Redesigning an antibody against a LuxR-type helix-turn-helix protein

The antibody covered a mostly helical surface of its target, a bacterial HTH luxR-type domain-containing protein, where exposed hydrophobic side chains lay among arginines and glutamates. All structures and binding outcomes here are in silico predictions, not measurements.

Target sequence: MQRPKLADAYARLTRRERQVLAWVAEGKTNAEIGHILETSTRTIAKHLEHIFEKLGVESRTAAARVVFEMRPKRDGRSRNPRKGSTRKRRP

Starting antibody Fv: VH: QVQLVQSGAEVKKPGSSVKVSCKSSGGWLLMTIISWVRQAPGQGLDWMGGIAAVDDSTAYAQKFQGRVTISADIFSNTAYMELNSLTSEDTAVYFCARQPLGRRNSGMEVWGQGTTVTVSS VL: QSALTQPPAVSGTPGQRVTISCSGSDSIMGSNYVNWYQQFPGTAPKLLIYSNNKRPSVVPDRFSGSKSGTSASLAISGLQSEDEAEYYCAASDRRSPYSVFGGGTQLTVL

Predicted starting complex, target first:
């Protein structure tokens, strides 16, 4: 958890890049982000190339992980992984 | 559950400034808009301004333009409102409130407890 | 003088239906969503209606909202004494943090 490094990297993103990165972390596709921000899918892809370069990552999953690691932590946080052994089969 | 906890009451002299904090717990500010809304005694709700925490974009009500500064720090999960050049007309309760950022407008679903600011000589 | 106009007061008796109006200019109301807030004395406002007509799950279904053009309305059916409060409409911009409140309406339950 290297918060000063993450803060510096985030500060170097443009406002548009911050918007795009945040929606990527919400699991949106480039087409969906383009719809939300009223721009083309191609423009979103161009922003992601710059985001990847500035963050030093090579994938959407890695970029999303950077956002997750920026999230403030609290003492006593419970970490119970989901227990798949009791879930019902879905159609 | 998301909560907004504001800094404590302030007593200020005319001409001074006040800075009120609004710390989020149970939810990250990143994908939210934080608004500041004040209410003078016996008066209605008066929207002062707001910030989208993701990119620091702000909007201010015209009557506060030039006197108010709203900021957010996503790393400390805290938003701030600073009001300068205080007069007795600024005596009010100051609320912060959050709404989700996005094309689905959900209104200000979480409010802080309010911070009383009293401006008197 | 609020950018959104509400009647300053309305009243009703238990069991009745009351409505509270909210209107504004095309620039404020035309394409923006309207939200409604309930406030009891000495407390923070509480979201009552969002996106013109949607209700948070904790809000009873006797509260409803509507919007047509530059006018919005909050309806409260089956009026109860605990509904006595101040009610605010608000309009929020879709692309910026900008919001504006109406002047508020005091509901008195007789």
């Amino acid at each position: 958890m290297q918060r000063p490094k993450l803060a510096d990297a985030y500060a170097r993103l443009t406002r548009r890049e911050r918007q795009v990165l945040a929606w990527v972390a919400e699991g949106k596709t480039n087409a969906e982000i383009g719809h939300i921000l009223e721009t083309s899918t191609r423009t979103i892809a161009k922003h992601l190339e710059h985001i990847f370069e500035k963050l030093g990552v090579e994938s959407r999953t890695a970029a999303a992980r950077v956002v997750f690691e920026m999230r403030p932590k609290r003492d006593g946080r419970s970490r119970n992984p989901r227990k798949g052994s009791t879930r019902k089969r879905r159609p | 559950q998301v909560q907004l906890v504001q800094s404590g009451a302030e007593v200020k002299k005319p001409g001074s400034s006040v800075k009120v904090s609004c710390k989020s717990s149970g939810g990250w500010l990143l994908m939210t808009i934080i608004s500041w809304v004040r209410q003078a005694p016996g008066q209605g709700l008066d929207w002062m301004g707001g910030i989208a925490a993701v990119d620091d974009s702000t909007a201010y009500a015209q009557k506060f333009q030039g006197r108010v500064t709203i900021s957010a720090d996503i790393f400390s999960n805290t938003a701030y409102m600073e009001l300068n050049s205080l007069t007795s007309e600024d005596t009010a309760v100051y609320f912060c409130a959050r709404q989700p950022l996005g094309r689905r407008n959900s209104g200000m679903e979480v409010w802080g407890q309010g911070t009383t600011v009293t401006v008197s000589s | 003088q609020s950018a959104l106009t509400q009647p300053p007061a309305v009243s009703g008796t238990p069991g009745q239906r009351v409505t509270i109006s909210c209107s504004g200019s095309d620039s404020i109301m035309g394409s923006n969503y309207v939200n409604w807030y309930q406030q009891f004395p000495g407390t923070a406002p509480k979201l009552l209606i969002y996106s013109n007509n949607k209700r948070p799950s904790v809000v009873p279904d006797r509260f409803s909202g509507s919007k047509s053009g530059t006018s919005a309305s909050l309806a409260i059916s089956g009026l109860q004494s605990e509904d006595e409060a101040e009610y605010y409409c608000a309009a929020s911009d879709r692309r910026s943090p900008y919001s504006v409140f109406g002047g508020g309406t005091q509901l008195t339950v007789l």

Antibody residues are marked HC or LC for the heavy or light chain and numbered sequentially along each. Unmarked residues belong to the target. A script chose each round's substitutions and applied them to the template, the best design so far.

Round 1 made HC Trp28→Ser and HC Ser57→Gln. The tryptophan, in CDR-H1, lay against Val67, Met70, Arg71 and Pro72, while the CDR-H2 serine grazed Arg15. In the model, the pair appeared to compromise binding severely. No reliable pose emerged, plausibly because serine could not cover the patch under the broad indole ring.

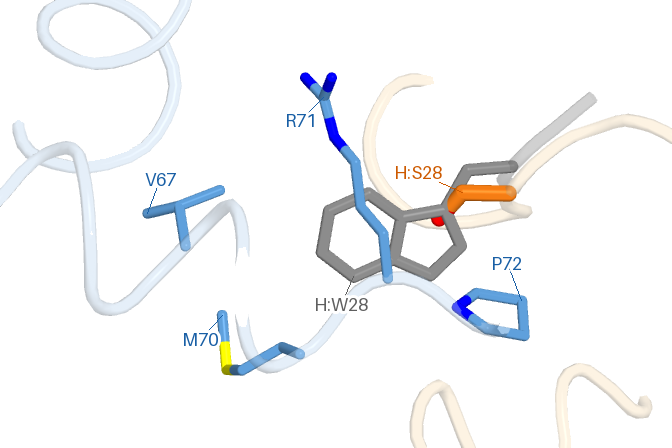
HC Trp28→Ser beside Val67, Met70, Arg71 and Pro72, with the old side chain gray, the new one orange and target residues blue. Dashes in these pictures mark polar contacts in a single prediction; a bond that most other predictions lack is treated as absent in the text.

Round 2 combined HC Trp28→Val, HC Met31→Asn and HC Asp55→Thr. The methionine, also in CDR-H1, rested on Ala22, Trp23 and Glu26, and the CDR-H2 aspartate hydrogen-bonded to Arg15 and Gln19. With these substitutions, predicted binding weakened sharply. The complex could not be placed with confidence, perhaps because several anchors had changed at once.

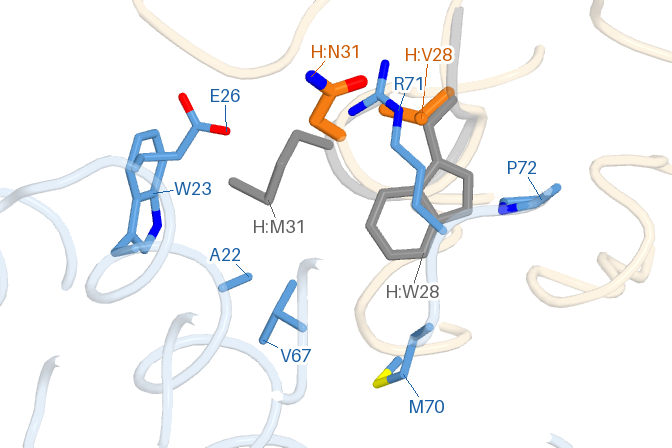
HC Trp28→Val and HC Met31→Asn, overlaid on the template's pose near Trp23 and Met70.

Round 3 tried HC Met31→Leu, over Trp23, with HC Ala52→Arg at a CDR-H2 site lacking steady contact. The variant was predicted to perform better than the template and replaced it. Leucine kept methionine's partners, and arginine just brushed Gln19. A less flexible hydrophobic side chain may have cost less to hold in place, though neither substitution was tested alone.

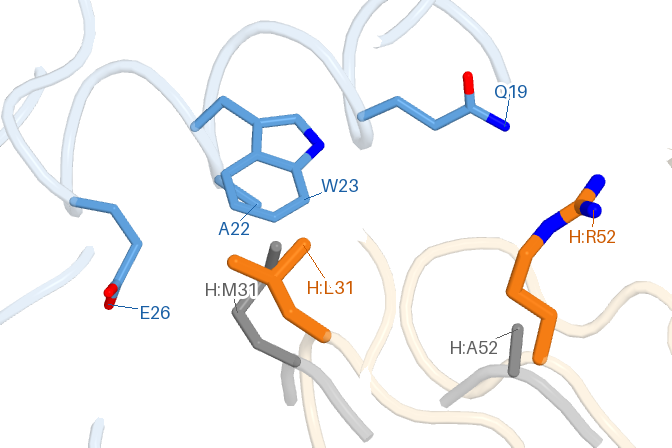
HC Met31→Leu and HC Ala52→Arg with Gln19, Ala22, Trp23 and Glu26.

Round 4 introduced HC Arg103→Tyr, LC Met29→Ile and LC Arg95→Asn. Only LC Arg95, in CDR-L3, had a steady contact, a salt bridge to Glu38. Calculations indicated that the set favored complex formation, and it became the template. The CDR-H3 tyrosine settled against His35 and Ile36. The asparagine only grazed Ile36, but neighboring LC Arg94 now hydrogen-bonded to that residue's backbone and leaned on Glu38. These additions probably outweighed the lost bridge.

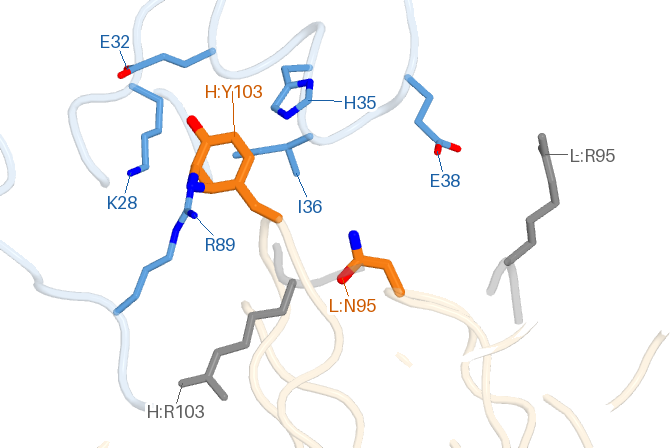
HC Arg103→Tyr and LC Arg95→Asn near His35, Ile36 and Glu38.

Round 5 made HC Leu31→Tyr, HC Asp55→Glu and HC Tyr103→Ile, at the contacts around Trp23, Gln19 and His35 respectively. The computed binding call was a large loss. The new tyrosine hydrogen-bonded to the Ala22 backbone but left Trp23, glutamate lost the Gln19 hydrogen bond, and isoleucine missed His35. LC Arg94 also lost its new contacts. Keeping a similar charge or hydrophobicity apparently did not make up for altered shape.

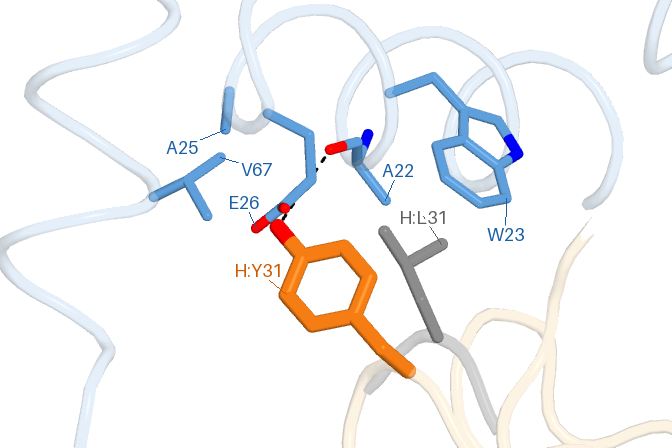
HC Leu31→Tyr beside Ala22, Trp23 and Glu26.

Round 6 combined HC Leu31→Ile, HC Leu101→Met and LC Tyr50→His. Both leucines touched Trp23, while the framework tyrosine had no stable partner. Carrying these, the binder was heavily impaired in modelled binding. Both replacements still reached Trp23, but isoleucine lost Ala22, and packing on Gln19 and Glu38 loosened elsewhere. Branching close to the backbone may have fitted poorly at HC position 31.

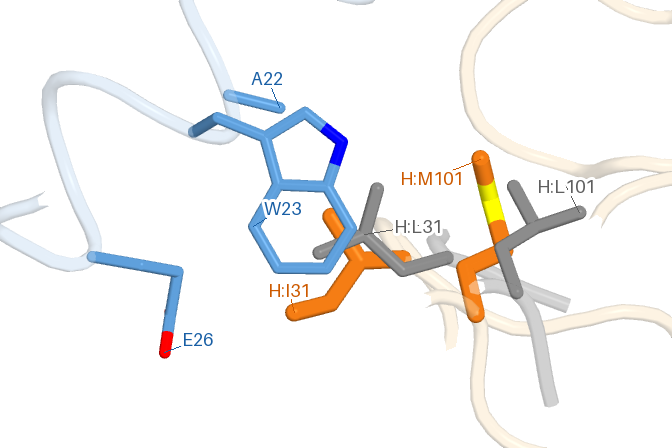
HC Leu31→Ile and HC Leu101→Met with Ala22, Trp23 and Glu26.

Round 7 tried HC Leu31→Phe, HC Tyr103→Arg and LC Tyr50→Leu, changing the contacts around Trp23 and His35 and the same framework site. In the simulation, the trio appeared to damage binding badly, leaving no trustworthy pose. A ring may have been too bulky at HC position 31, and the tyrosine that covered His35 was gone too.

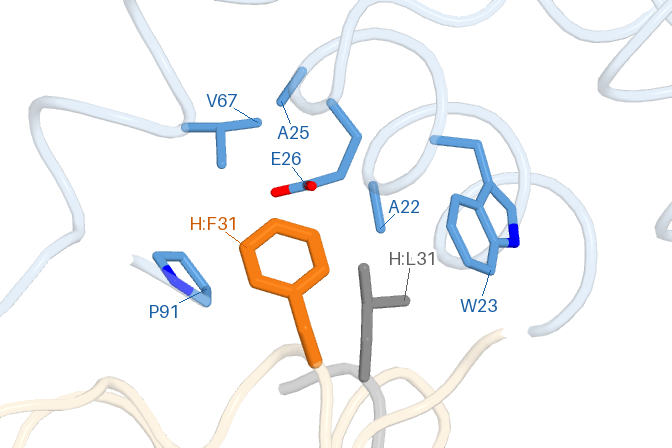
HC Leu31→Phe near Ala22, Trp23 and Glu26.

Round 8 paired HC Ser57→Gln, at the edge of Arg15, with LC Asp93→Glu, which had no steady contact. Predicted binding held steady, and the template stayed. Glutamine gained a hydrogen bond to Arg15, while LC Arg94 stopped leaning on Glu38. Exposed hydrogen bonds often add little because they replace bonds to water. The result also pointed to the missing tryptophan as the likelier problem in round 1.

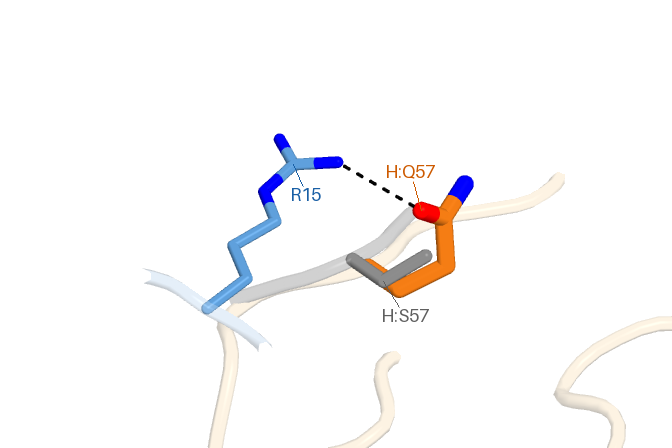
HC Ser57→Gln beside Arg15.

Round 9 made HC Arg52→His, HC Asp55→Glu and HC Arg104→Trp. The first arginine skimmed Gln19, the aspartate held Arg15 and Gln19, and the second arginine had no lasting contact. The variant was predicted to perform far worse than the template. Its pose was uncertain, though the lengthened acid, shared with round 5, was a reasonable suspect.

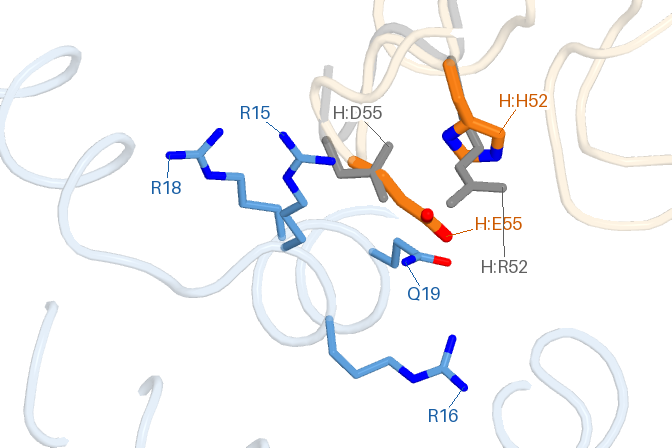
HC Asp55→Glu and HC Arg52→His, overlaid on the template's pose near Arg15, Arg18 and Gln19.

Round 10 brought HC Gly102→Arg, HC Tyr103→Phe and LC Tyr50→Thr. The glycine lightly touched Trp23 and Ile36, its neighbor covered His35 and Ile36, and the LC site lacked a partner. Calculations indicated that the set disfavored complex formation. Phenylalanine preserved the ring's contacts, but the new arginine only brushed Trp23, and LC Arg94 lost its Ile36 hydrogen bond and Glu38 packing. Replacing glycine may have shifted the loop.

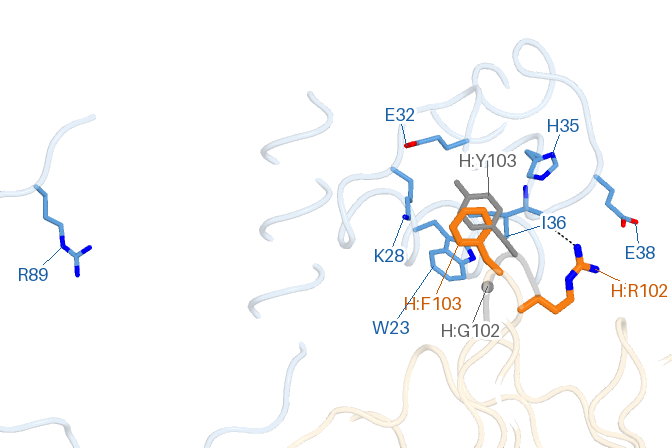
HC Tyr103→Phe and HC Gly102→Arg near Trp23, His35 and Ile36.

Round 11 combined HC Arg52→Leu, beside Gln19, HC Tyr103→Met, over His35 and Ile36, and LC Arg55→Ser, a CDR-L2 site without steady contact. The predicted result was a loss of binding. Methionine kept only His35, and the same LC Arg94 contacts disappeared, along with HC Asp55's packing on Gln19. A flexible chain probably spanned the His35 patch less well than a ring.

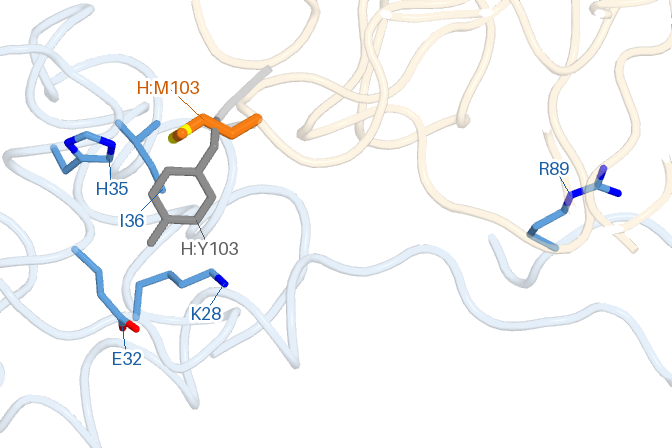
HC Tyr103→Met beside His35 and Ile36.

Round 12 paired HC Gly102→Asn, next to Trp23 and Ile36, with HC Glu109→Ser, which had no regular partner. Carrying both, the binder was impaired in predicted binding. Asparagine grazed only Trp23, and LC Arg94 slipped as before, again suggesting that the loop relied on glycine's small size or backbone freedom.

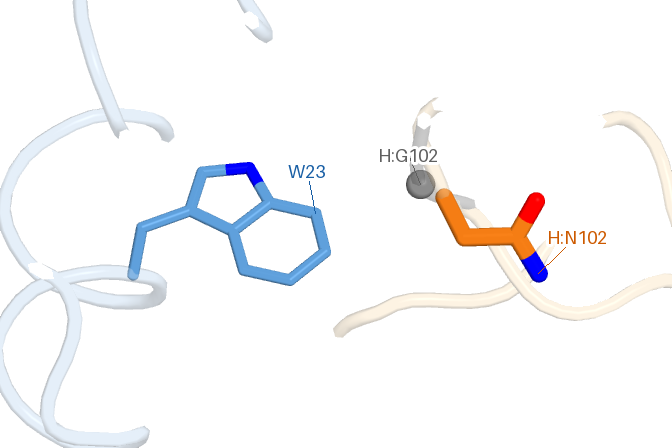
HC Gly102→Asn beside Trp23.

Round 13 made HC Val54→Phe, HC Asp55→Trp and HC Tyr103→Met. The valine nestled against Arg18 and Gln19 with a backbone hydrogen bond to Tyr10, and the others held the Arg15 and His35 patches. In the model, the changes appeared to undermine binding drastically. No dependable pose remained, possibly because large aromatics crowded the close, polar fit of CDR-H2.

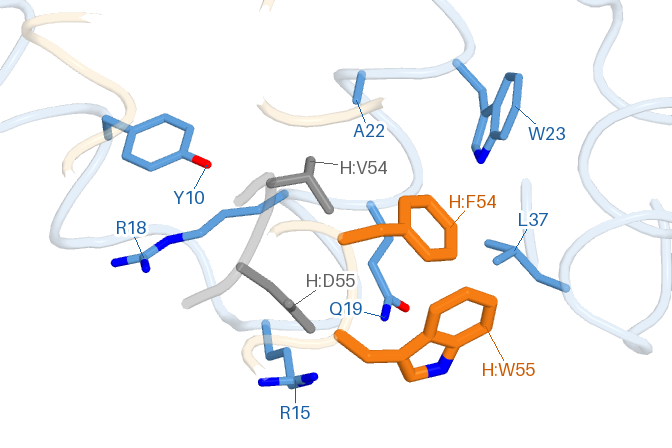
HC Val54→Phe and HC Asp55→Trp among Tyr10, Arg15, Arg18 and Gln19.

Round 14 tried HC Gly102→Ser with LC Arg94→Phe. The glycine skimmed Trp23 and Ile36, while the arginine bonded to the Ile36 backbone and formed a salt bridge with Glu38. With this pair, computed binding weakened. Neither new residue kept a steady contact, and phenylalanine's inability to make arginine's polar bonds likely contributed.

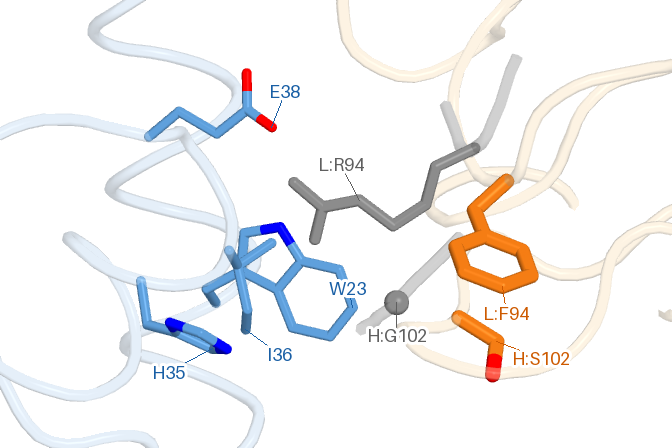
LC Arg94→Phe and HC Gly102→Ser near Trp23, Ile36 and Glu38.

Round 15 combined HC Trp28→Ser and HC Leu31→Met, on the Met70 and Trp23 patches respectively. The variant was predicted to fall far short of the template. Methionine retained leucine's partners, but serine no longer engaged the target, and HC Leu30 came off Ala22. Losing the indole was probably the main cost.

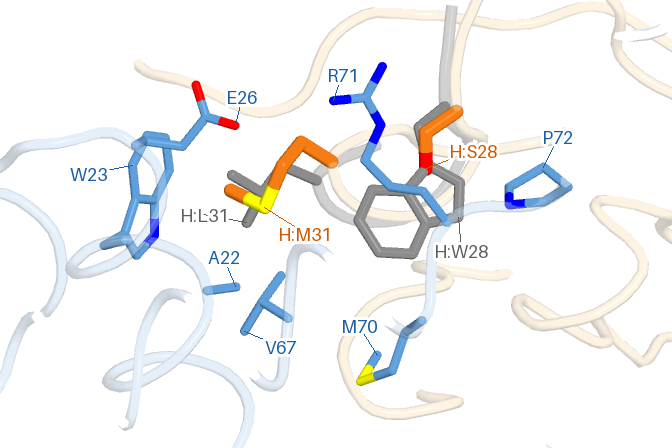
HC Leu31→Met and HC Trp28→Ser near Trp23, Val67, Met70 and Pro72.

Round 16 introduced HC Ser106→Tyr and HC Glu109→Asp in CDR-H3, plus LC Asp93→Glu in CDR-L3. None of the old residues steadily touched the target. Calculations indicated that the set favored complex formation, and it became the template. The new residues had no steady partners either, so the contacts did not explain the gain.

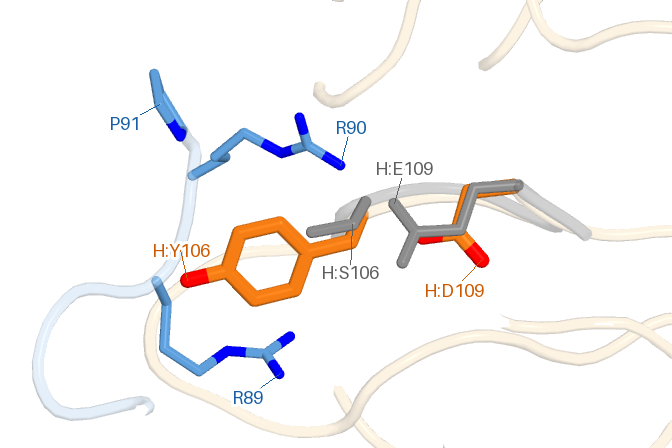
HC Ser106→Tyr and HC Glu109→Asp, shown with Arg89, Arg90 and Pro91.

Round 17 made HC Leu31→Asn, HC Asp56→Glu and HC Tyr103→Arg. The aspartate formed a salt bridge with Arg18, and the others covered the Trp23 and His35 patches. The modelled binding call was a steep loss, with no convincing pose. Polar side chains were probably poor replacements at the packing sites.

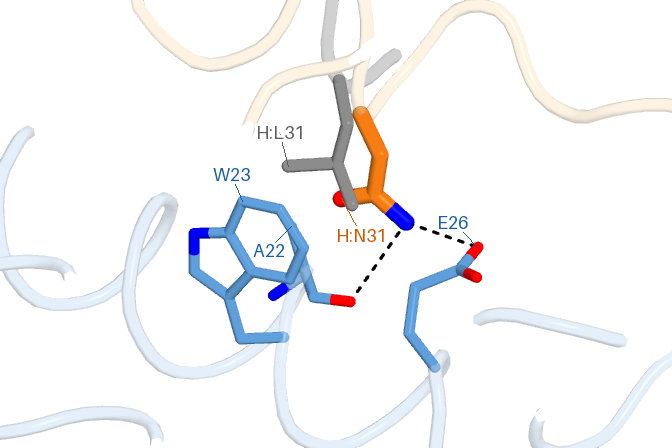
HC Leu31→Asn beside Ala22, Trp23 and Glu26.

The best design came from round 16 and was predicted to bind far better than the start, with a confidently modelled interface. It carried HC Met31→Leu, HC Ala52→Arg, HC Arg103→Tyr, HC Ser106→Tyr, HC Glu109→Asp, LC Met29→Ile, LC Asp93→Glu and LC Arg95→Asn.

Final sequence: VH: QVQLVQSGAEVKKPGSSVKVSCKSSGGWLLLTIISWVRQAPGQGLDWMGGIRAVDDSTAYAQKFQGRVTISADIFSNTAYMELNSLTSEDTAVYFCARQPLGYRNYGMDVWGQGTTVTVSS VL: QSALTQPPAVSGTPGQRVTISCSGSDSIIGSNYVNWYQQFPGTAPKLLIYSNNKRPSVVPDRFSGSKSGTSASLAISGLQSEDEAEYYCAASERNSPYSVFGGGTQLTVL

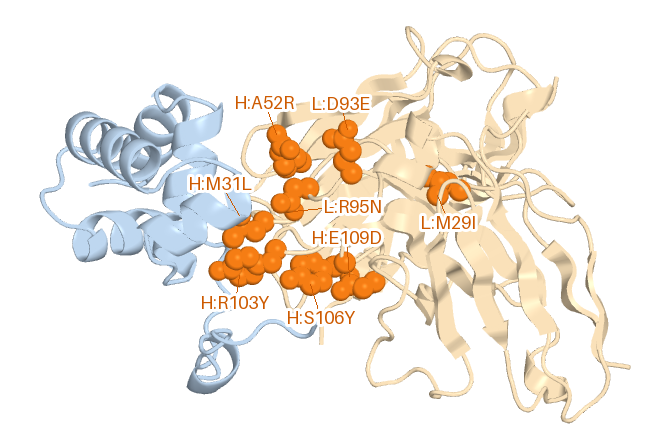
The whole final complex, with the target pale blue, the binder pale orange and side chains that differ from the start as orange spheres.

Because substitutions always came in groups, preferences at single positions remained inferences. For hydrophobic packing, the predictions favored a broad ring at HC Trp28 over Met70 and its neighbors, medium aliphatic side chains at HC Leu31 and HC Leu101 around Trp23, and an aromatic at HC Tyr103 across His35 and Ile36. HC Leu30 and the framework residues HC Ile74, HC Phe75 and HC Asn77 added contacts but were never varied.

On the polar surfaces, they favored compact HC Val54 and the short acids HC Asp55 and HC Asp56 against Arg15, Arg18 and Gln19, with positively charged LC Arg94 reaching Glu38 and the Ile36 backbone. They disfavored designs that shrank HC Trp28, put aromatic, polar or beta-branched residues at HC position 31, enlarged HC Val54 or those acids, gave HC Gly102 a side chain, or removed the ring at HC position 103.